Interviewer: The target is large ribosomal subunit protein uL5 from Protochlamydia amoebophila: MSRLKKRYLADVKPELQKKFAYKNLMQVPGLVKVVINMGIAEASKDKNSIQDCVKEMTMLSGQKPVITKAKKAISNFKLREDQPIGVKVTLRGQRMFDFIDRFVNIVCPRIRDFRGFPSKCDGMGNYTLGLDDQQIFPEINLDEVKRTQGMHITFVTSAKTDEECVELLRLLGIPFKNLPISVAA

The starting design is an 89-residue minibinder: GDRDRDRDRDRERDRRLLRIMRELERLVAEGDPADADEIYRLMYEFLKEVMGDPEDARQQVLYLRTMSGGDVRAAFRRFLNFLEYIRDN

The predicted pose of the binder on its target:
Amino acid sequence: MSRLKKRYLADVKPELQKKFAYKNLMQVPGLVKVVINMGIAEASKDKNSIQDCVKEMTMLSGQKPVITKAKKAISNFKLREDQPIGVKVTLRGQRMFDFIDRFVNIVCPRIRDFRGFPSKCDGMGNYTLGLDDQQIFPEINLDEVKRTQGMHITFVTSAKTDEECVELLRLLGIPFKNLPISVAA
Amino acid sequence: GDRDRDRDRDRERDRRLLRIMRELERLVAEGDPADADEIYRLMYEFLKEVMGDPEDARQQVLYLRTMSGGDVRAAFRRFLNFLEYIRDN
Repeated sequence: MSRLKKRYLADVKPELQKKFAYKNLMQVPGLVKVVINMGIAEASKDKNSIQDCVKEMTMLSGQKPVITKAKKAISNFKLREDQPIGVKVTLRGQRMFDFIDRFVNIVCPRIRDFRGFPSKCDGMGNYTLGLDDQQIFPEINLDEVKRTQGMHITFVTSAKTDEECVELLRLLGIPFKNLPISVAA
Repeated sequence: GDRDRDRDRDRERDRRLLRIMRELERLVAEGDPADADEIYRLMYEFLKEVMGDPEDARQQVLYLRTMSGGDVRAAFRRFLNFLEYIRDN
């Protein structure tokens, strides 16, 4: 079992129950999945970049991604069919927790002049953050990087409110601007 | 026949997307902060048709919103640039 999942069960889940006074344990929010998306449309305009994105996403996530496409031609907007637009990976279970553990403990400290992520969620129990540069991940080989590639990471949770979502993620170690940093319990 | 029904579906979809785009342009031009959620919902409905997958559309809207720092006008500009990329490539 992942180190972070053990911490969630032993420390984070009880703390959430205490703070929000849930009636039963099934109401306590947890992580459902983590989605990582690299979009090539703004980064390169070169279709060949898609293979670099596949390689980099595989290395940083530990899982082979799916290529996302604009599938349908739309005549009125002159949109072409089957255009590759990015790569996406969906992490669940142990891979999800292992990724978050690396992200908060290894990747976040490498962000220059970092003051935390904004704490605003989507109102439906999801939180998305953006990263401007893939090179903050130690898995990325700097000698082979040809471009700066941004990404966004979406944490899908079972929380019903932004407050619950933010507190869950904070207790798991996500550093939020103007909120206390969670100490390893 | 079947080809006629496919062409009718495509025409209906395209008309719906034109209506969505006009409404997006109107709401963004008005600049009312209360319309932000509706603007993102309309972007989602547009991208759902383009990308053919609701989850991919949701993620793309979240990307546009996130990289724009919550500025709806900037997000709409990025949305238009994204469509230009698809058109040009």

Where do they meet?

Designer: Binder helices 1 and 2 gather around the target's Ile74, Asn76 and Phe77. Helix 3 lies across target strands bearing Lys88, Thr128 and His152, while helix 4 and the tail reach target Ala41, Lys47, Leu79 and Ile85. All structures and binding outcomes here are computed predictions, not measurements.

Interviewer: In the binder, Arg65 on helix 3 has no stable contact, while the terminal Asn89 hydrogen-bonds through its backbone to target Lys47 and Gln83. How should R65Q+N89Y rank against the start?

Designer: Below it in predicted binding. The candidate has no reliable placement, so contacts cannot explain the loss or assign it to either mutation.

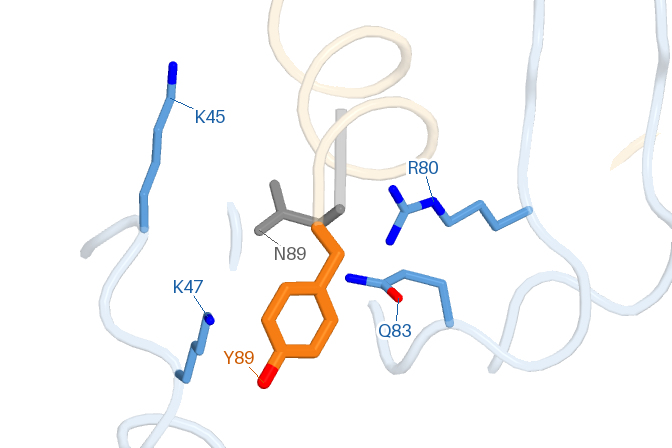
N89Y beside target Lys45, Lys47, Arg80 and Gln83, with the old side chain gray, the new one orange and target residues blue. Here and below, any dashes link polar atoms that lie close in one sampled model; a bond that most other predictions lack is treated as absent in the text.

Interviewer: Q59T+N89L changes that same tail residue and helix 3's Gln59, which grazes target Val35, Asn37, His152 and Thr154. Does it improve binding, or is it a liability?

Designer: It's a predicted liability, again with an uncertain pose. Threonine's branched side chain may suit the helix poorly, but either mutation could be responsible.

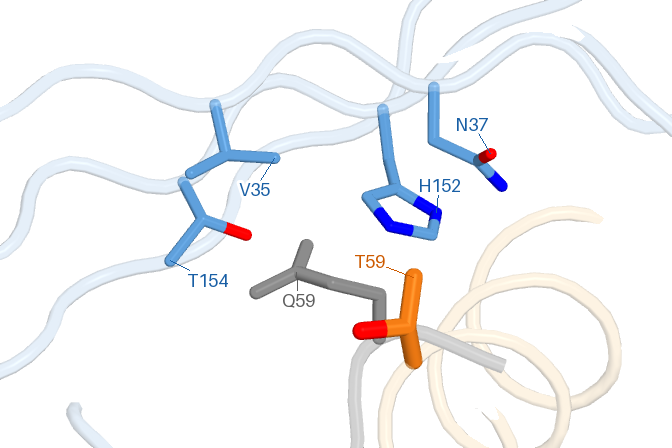
Q59T with target Val35, Asn37, His152 and Thr154.

Interviewer: Leu18 on binder helix 1 rests against target Asn76 and Phe77. Is L18E deleterious?

Designer: No, it is predicted to be advantageous, and this candidate becomes the incumbent, the design that subsequent mutations build on. Glutamate keeps both contacts and adds a hydrogen bond to Asn76. Its carbon stem probably preserves the packing, while its carboxylate offers the amide a partner that leucine cannot.

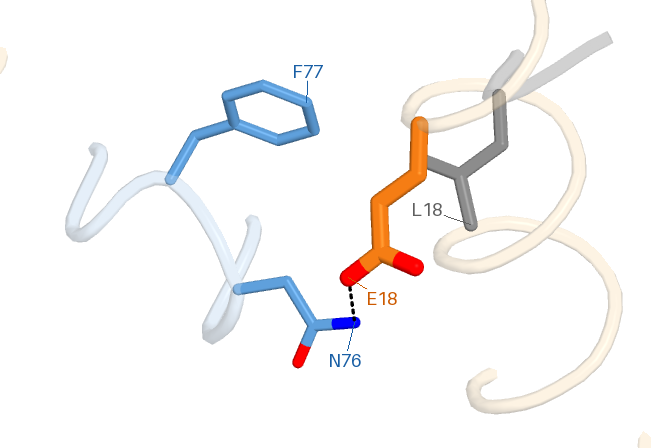
L18E with target Asn76 and Phe77.

Interviewer: Thr66 on binder helix 3 sits against target Thr128 and Leu129. Where does T66Y rank against the incumbent?

Designer: Far below it in the predictions, with no dependable bound arrangement. A large aromatic ring may not fit where the helix passes close to the strand.

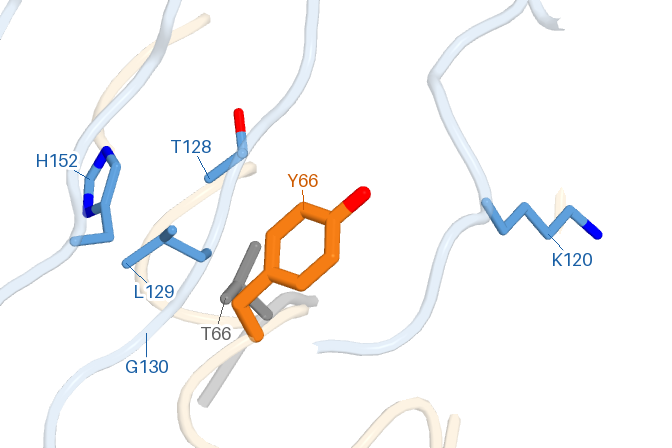
T66Y with target Thr128, Leu129, Gly130 and His152.

Interviewer: Arg87 on binder helix 4 lies against target Lys78, and its backbone hydrogen-bonds to target Arg80. Does R87F help or hurt?

Designer: It is expected to hurt badly. Its contacts are uncertain, but a rigid ring may be a poor substitute for a flexible, polar side chain along this target loop.

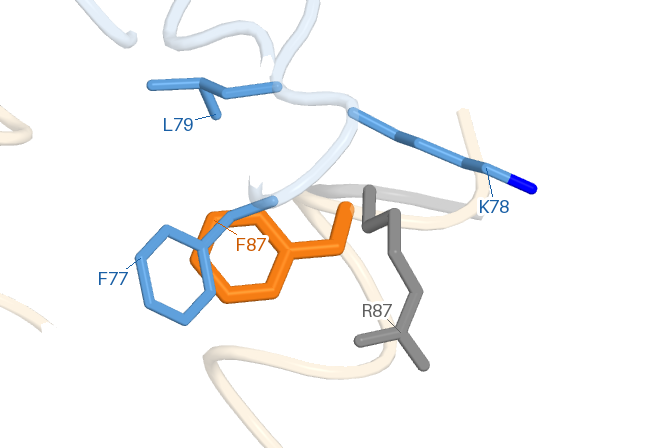
R87F with target Phe77, Lys78 and Leu79.

Interviewer: Binder Leu17, on helix 1, contacts target Ile74 and Phe77, while binder Asn89 now touches and hydrogen-bonds to target Lys47. Is L17S+N89W deleterious?

Designer: Yes, severely so in the predictions, and no trustworthy pose emerges. Serine could leave a hydrophobic patch uncovered, and tryptophan could crowd the tail, but their effects cannot be separated.

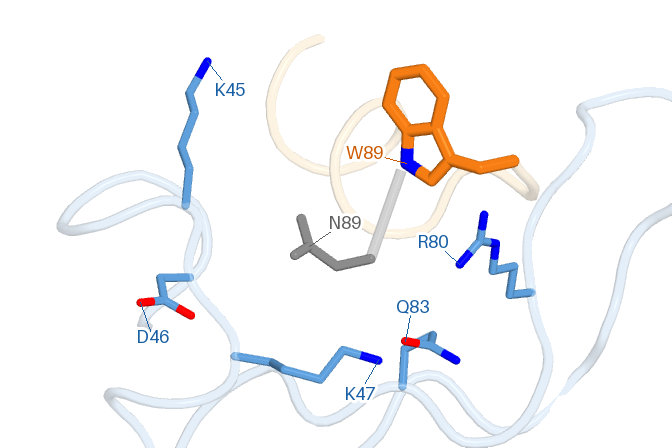
N89W, with the variant laid onto the earlier design's pose, near target Lys45, Lys47, Arg80 and Gln83.

Interviewer: In the incumbent, Gln59 hydrogen-bonds to target His152. How should Q59W rank?

Designer: Far above the incumbent in predicted binding, so it is carried forward with L18E. Tryptophan spreads over target Val35, Lys88, His152 and Thr154. Binder Leu62 also gains contact with target His152, and binder Tyr63 with target Asn37 and Met38. The broad indole ring apparently covers this sheet face and seats the helix better, outweighing the lost hydrogen bond.

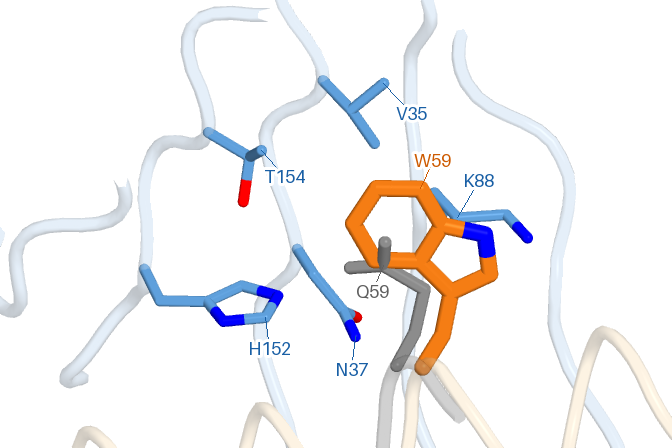
Q59W with target Val35, Lys88, His152 and Thr154.

Interviewer: On binder helix 4, Phe82 contacts target Ala41 and Ile85, and Asp88 brushes target Arg80. Is F82L+D88N an improvement or a liability?

Designer: A predicted improvement, and both mutations join the incumbent. Each new residue keeps its predecessor's contacts. Elsewhere, binder Val50 and Gln60 gain target Ala70 and Ile85 respectively, and binder Arg87 hydrogen-bonds to the backbone of target Phe77, though contacts with target Leu129 and Asp46 lapse. The smaller leucine may let the helices settle differently, but neither mutation can take sole credit.

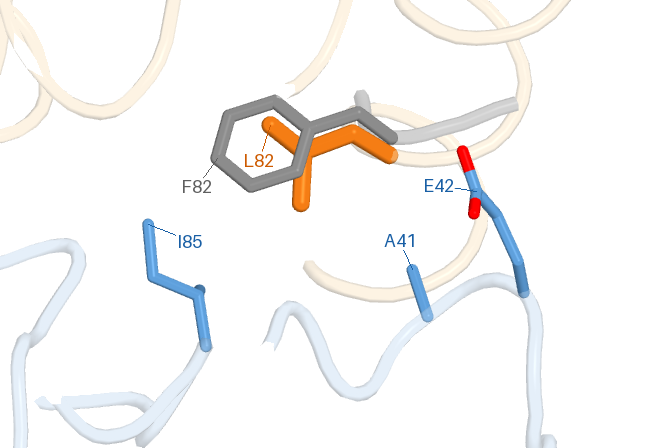
F82L with target Ala41, Glu42 and Ile85.

Interviewer: Met67 on binder helix 3 nestles against target Gly150 and Met151. Is M67K deleterious?

Designer: Yes, the predicted loss is large. Lysine finds no lasting partner. Although the tail gains a hydrogen bond to target Gln83, binder Trp59 loses target Lys88, and binder Tyr63 loses target Asn37 and Met38. A charge probably suits this nonpolar spot poorly, unsettling the neighbouring packing.

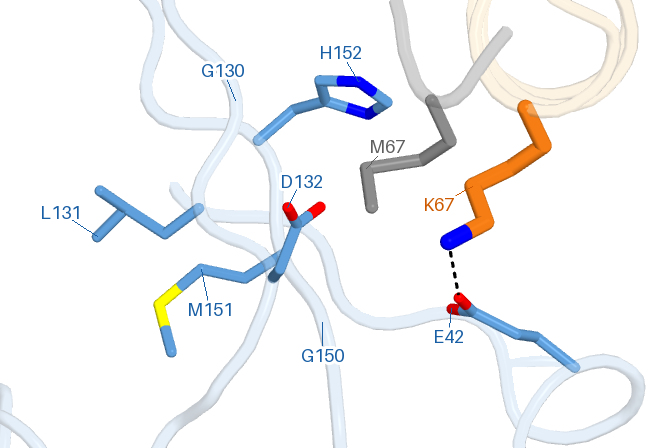
M67K with target Gly150, Met151 and His152.

Interviewer: Binder Leu64, on helix 3, only skims target Glu42, as binder Asn81, on helix 4, does target Ala41. Where does L64R+N81W rank?

Designer: Far below the incumbent, as modelled. Without a reliable pose, contacts offer no explanation. Either larger side chain might disturb how the binder's own helices fit together.

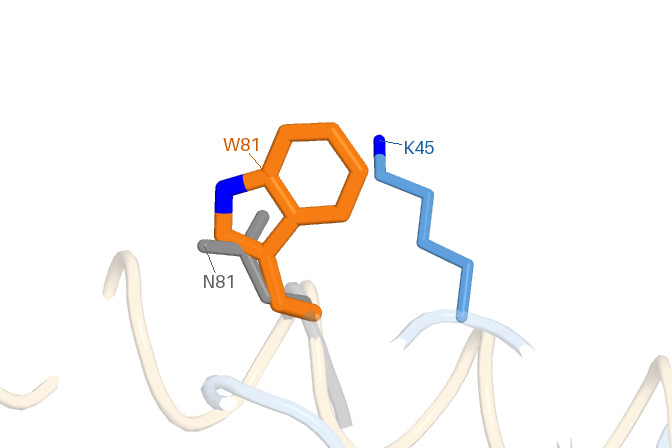
N81W, with the variant laid onto the earlier design's pose, near target Lys45.

Interviewer: L62Q+M67S replaces the helix 3 leucine against target Thr128 and His152, and the methionine against target Gly150 and Met151. Does it help binding or hinder it?

Designer: It is predicted to hinder it greatly. Binder Gln62 keeps only Thr128, and Ser67 has no stable partner. Packing with target Lys88, Ile85 and Asn37 is lost, despite a new salt bridge to target Lys33 and a hydrogen bond to His152. Losing methionine is a plausible cause, given M67K, but this pair doesn't isolate it.

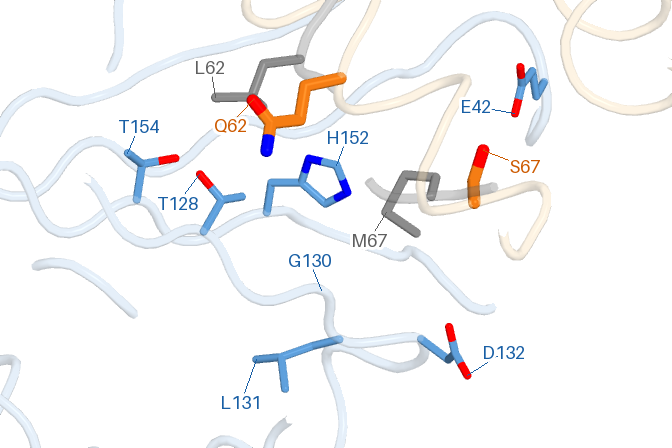
L62Q+M67S with target Thr128, Gly130, Leu131 and His152.

Interviewer: Arg78 on binder helix 4 forms a salt bridge with target Glu42. Is R78A deleterious?

Designer: No, it is predicted to be neutral, and the incumbent keeps its arginine. Alanine scarcely reaches Glu42. The bridge may contribute little because water competes for both charges.

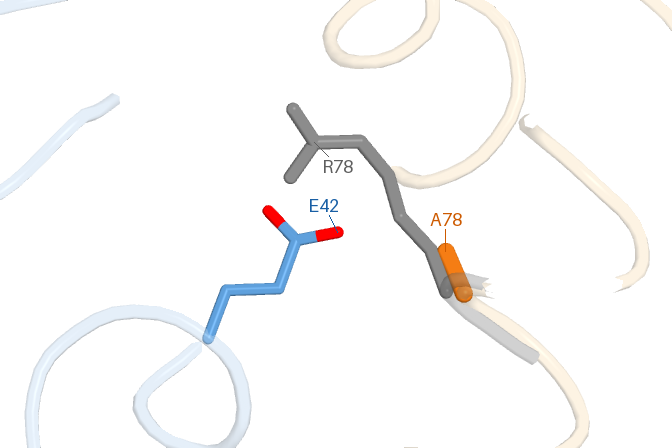
R78A with target Glu42.

Interviewer: Leu83 on binder helix 4 contacts target Leu79. Binder Asn89 now hydrogen-bonds to the backbones of target Lys45 and Lys47. How should L83V+N89K rank?

Designer: Far below the incumbent in expected binding. Neither new residue holds a contact. Binder Tyr85 trades target Lys45 and Ile85 for Gln83, and binder Arg87 loses its bond to target Arg80. Valine may be too short, and lysine may be repelled by the target's lysines. Either could account for the drop.

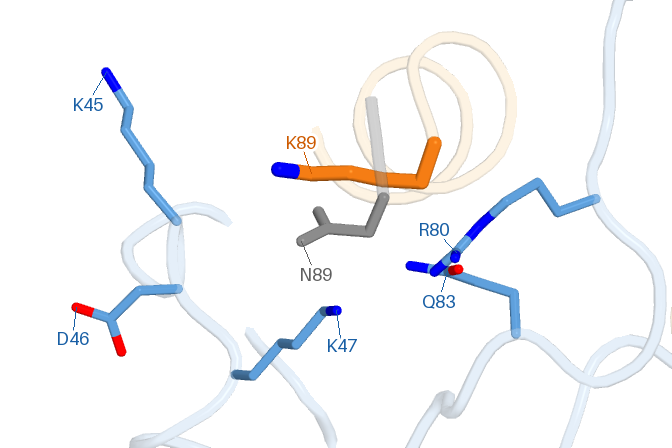
N89K with target Lys45, Asp46, Lys47 and Arg80.

Interviewer: W59Y+N89G changes that same asparagine and the tryptophan covering target Val35, Lys88, His152 and Thr154. Is it a gain or a liability?

Designer: A predicted liability. Tyrosine retains Val35 and Thr154 and hydrogen-bonds through its backbone to His152, but no longer reaches Lys88. Glycine makes only glancing contact with target Lys47 and Arg80. Reduced ring coverage and a looser tail could both contribute.

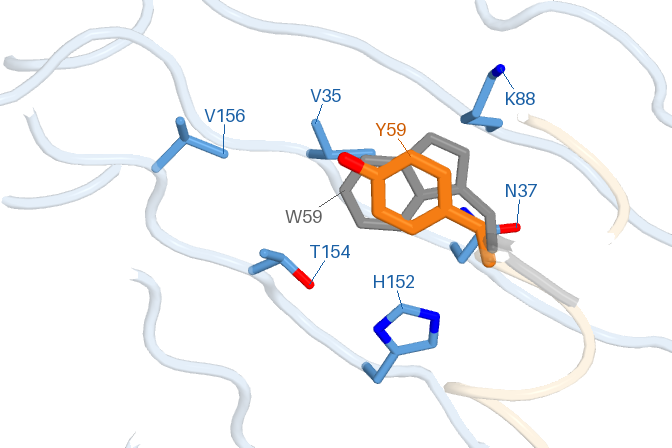
W59Y with target Val35, Lys88, His152 and Thr154.

Interviewer: On binder helix 3, Gln60 leans on target Ile85, and Met67 on target Gly150 and Met151. Is Q60I+M67I deleterious?

Designer: Yes, predicted binding falls. Binder Ile60 hardly meets Ile85, and Ile67 has no steady partner. Binder Met51 gains target Lys69 and Ala70, but helix 3 loses packing against target Lys88, Thr128 and His152. Hydrophobicity alone seems insufficient, perhaps because isoleucine lacks the reach and flexibility of the residues it replaces.

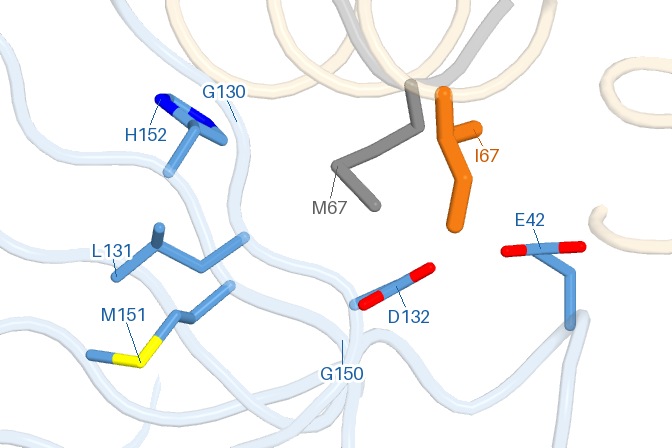
M67I with target Gly150, Met151 and His152.

Interviewer: Binder Leu62 lies against target Thr128 and His152. Where does L62S rank?

Designer: Level with the incumbent in the predictions, so leucine stays. Serine hydrogen-bonds to His152, while binder Met67 loses target Met151. The polar bond may offset the lost packing. This tolerance also hints that position 67 matters more in L62Q+M67S, although serine and glutamine need not behave alike.

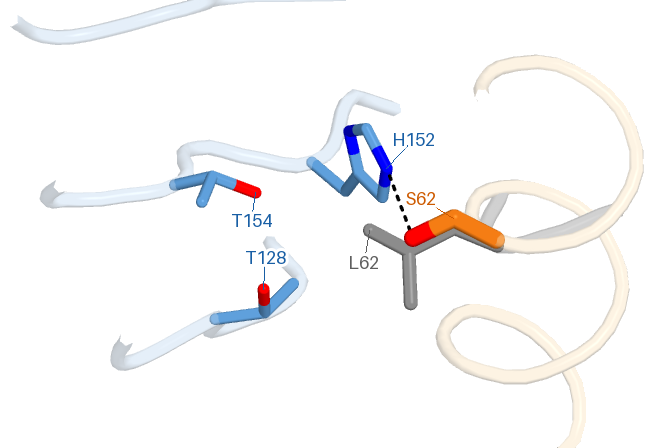
L62S with target Thr128, His152 and Thr154.

Interviewer: Binder Leu83 meets target Leu79. Does L83F improve binding, or is it a liability?

Designer: It's a liability, as computed. Phenylalanine still reaches Leu79, but binder Tyr85 loses contact with target Lys47 and Ile85, along with its hydrogen bond to the backbone of target Pro84. The extra bulk probably nudges helix 4 out of place.

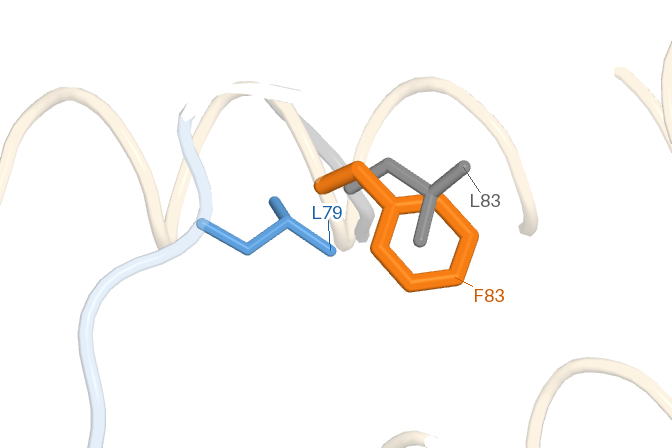
L83F with target Leu79.

Interviewer: Which design comes out best overall?

Designer: The one carrying L18E+Q59W+F82L+D88N. Its interface is confidently modelled, and its predicted binding is far better than the start's. Its sequence is: GDRDRDRDRDRERDRRLERIMRELERLVAEGDPADADEIYRLMYEFLKEVMGDPEDARWQVLYLRTMSGGDVRAAFRRFLNLLEYIRNN

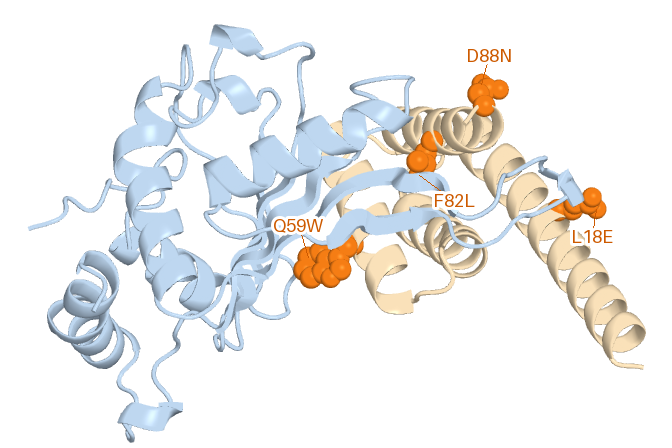
The whole final complex, with the target pale blue, the binder pale orange and the side chains that differ from the start as orange spheres.

Interviewer: What does this target want from a binder?

Designer: On the target's sheet, the predictions favor a broad aromatic, tryptophan, at binder position 59, a flexible, uncharged methionine at 67 and a compact residue at 66. Beside target Asn76, they favor a hydrogen-bond acceptor such as glutamate at 18. Along helix 4 they favor leucine at 83, arginine at 87, and Leu82 together with Asn88. Binder Leu17, Val50, Tyr63, Tyr85 and Ile86 also carry the modelled interface, though none is varied alone.

Binder positions 62 and 78 tolerate serine and alanine respectively. The predictions argue against aromatic rings at 66, 83 or 87 and against lysine at 67. They also favor keeping Asn89, with the caution that every candidate replacing it carries a second mutation.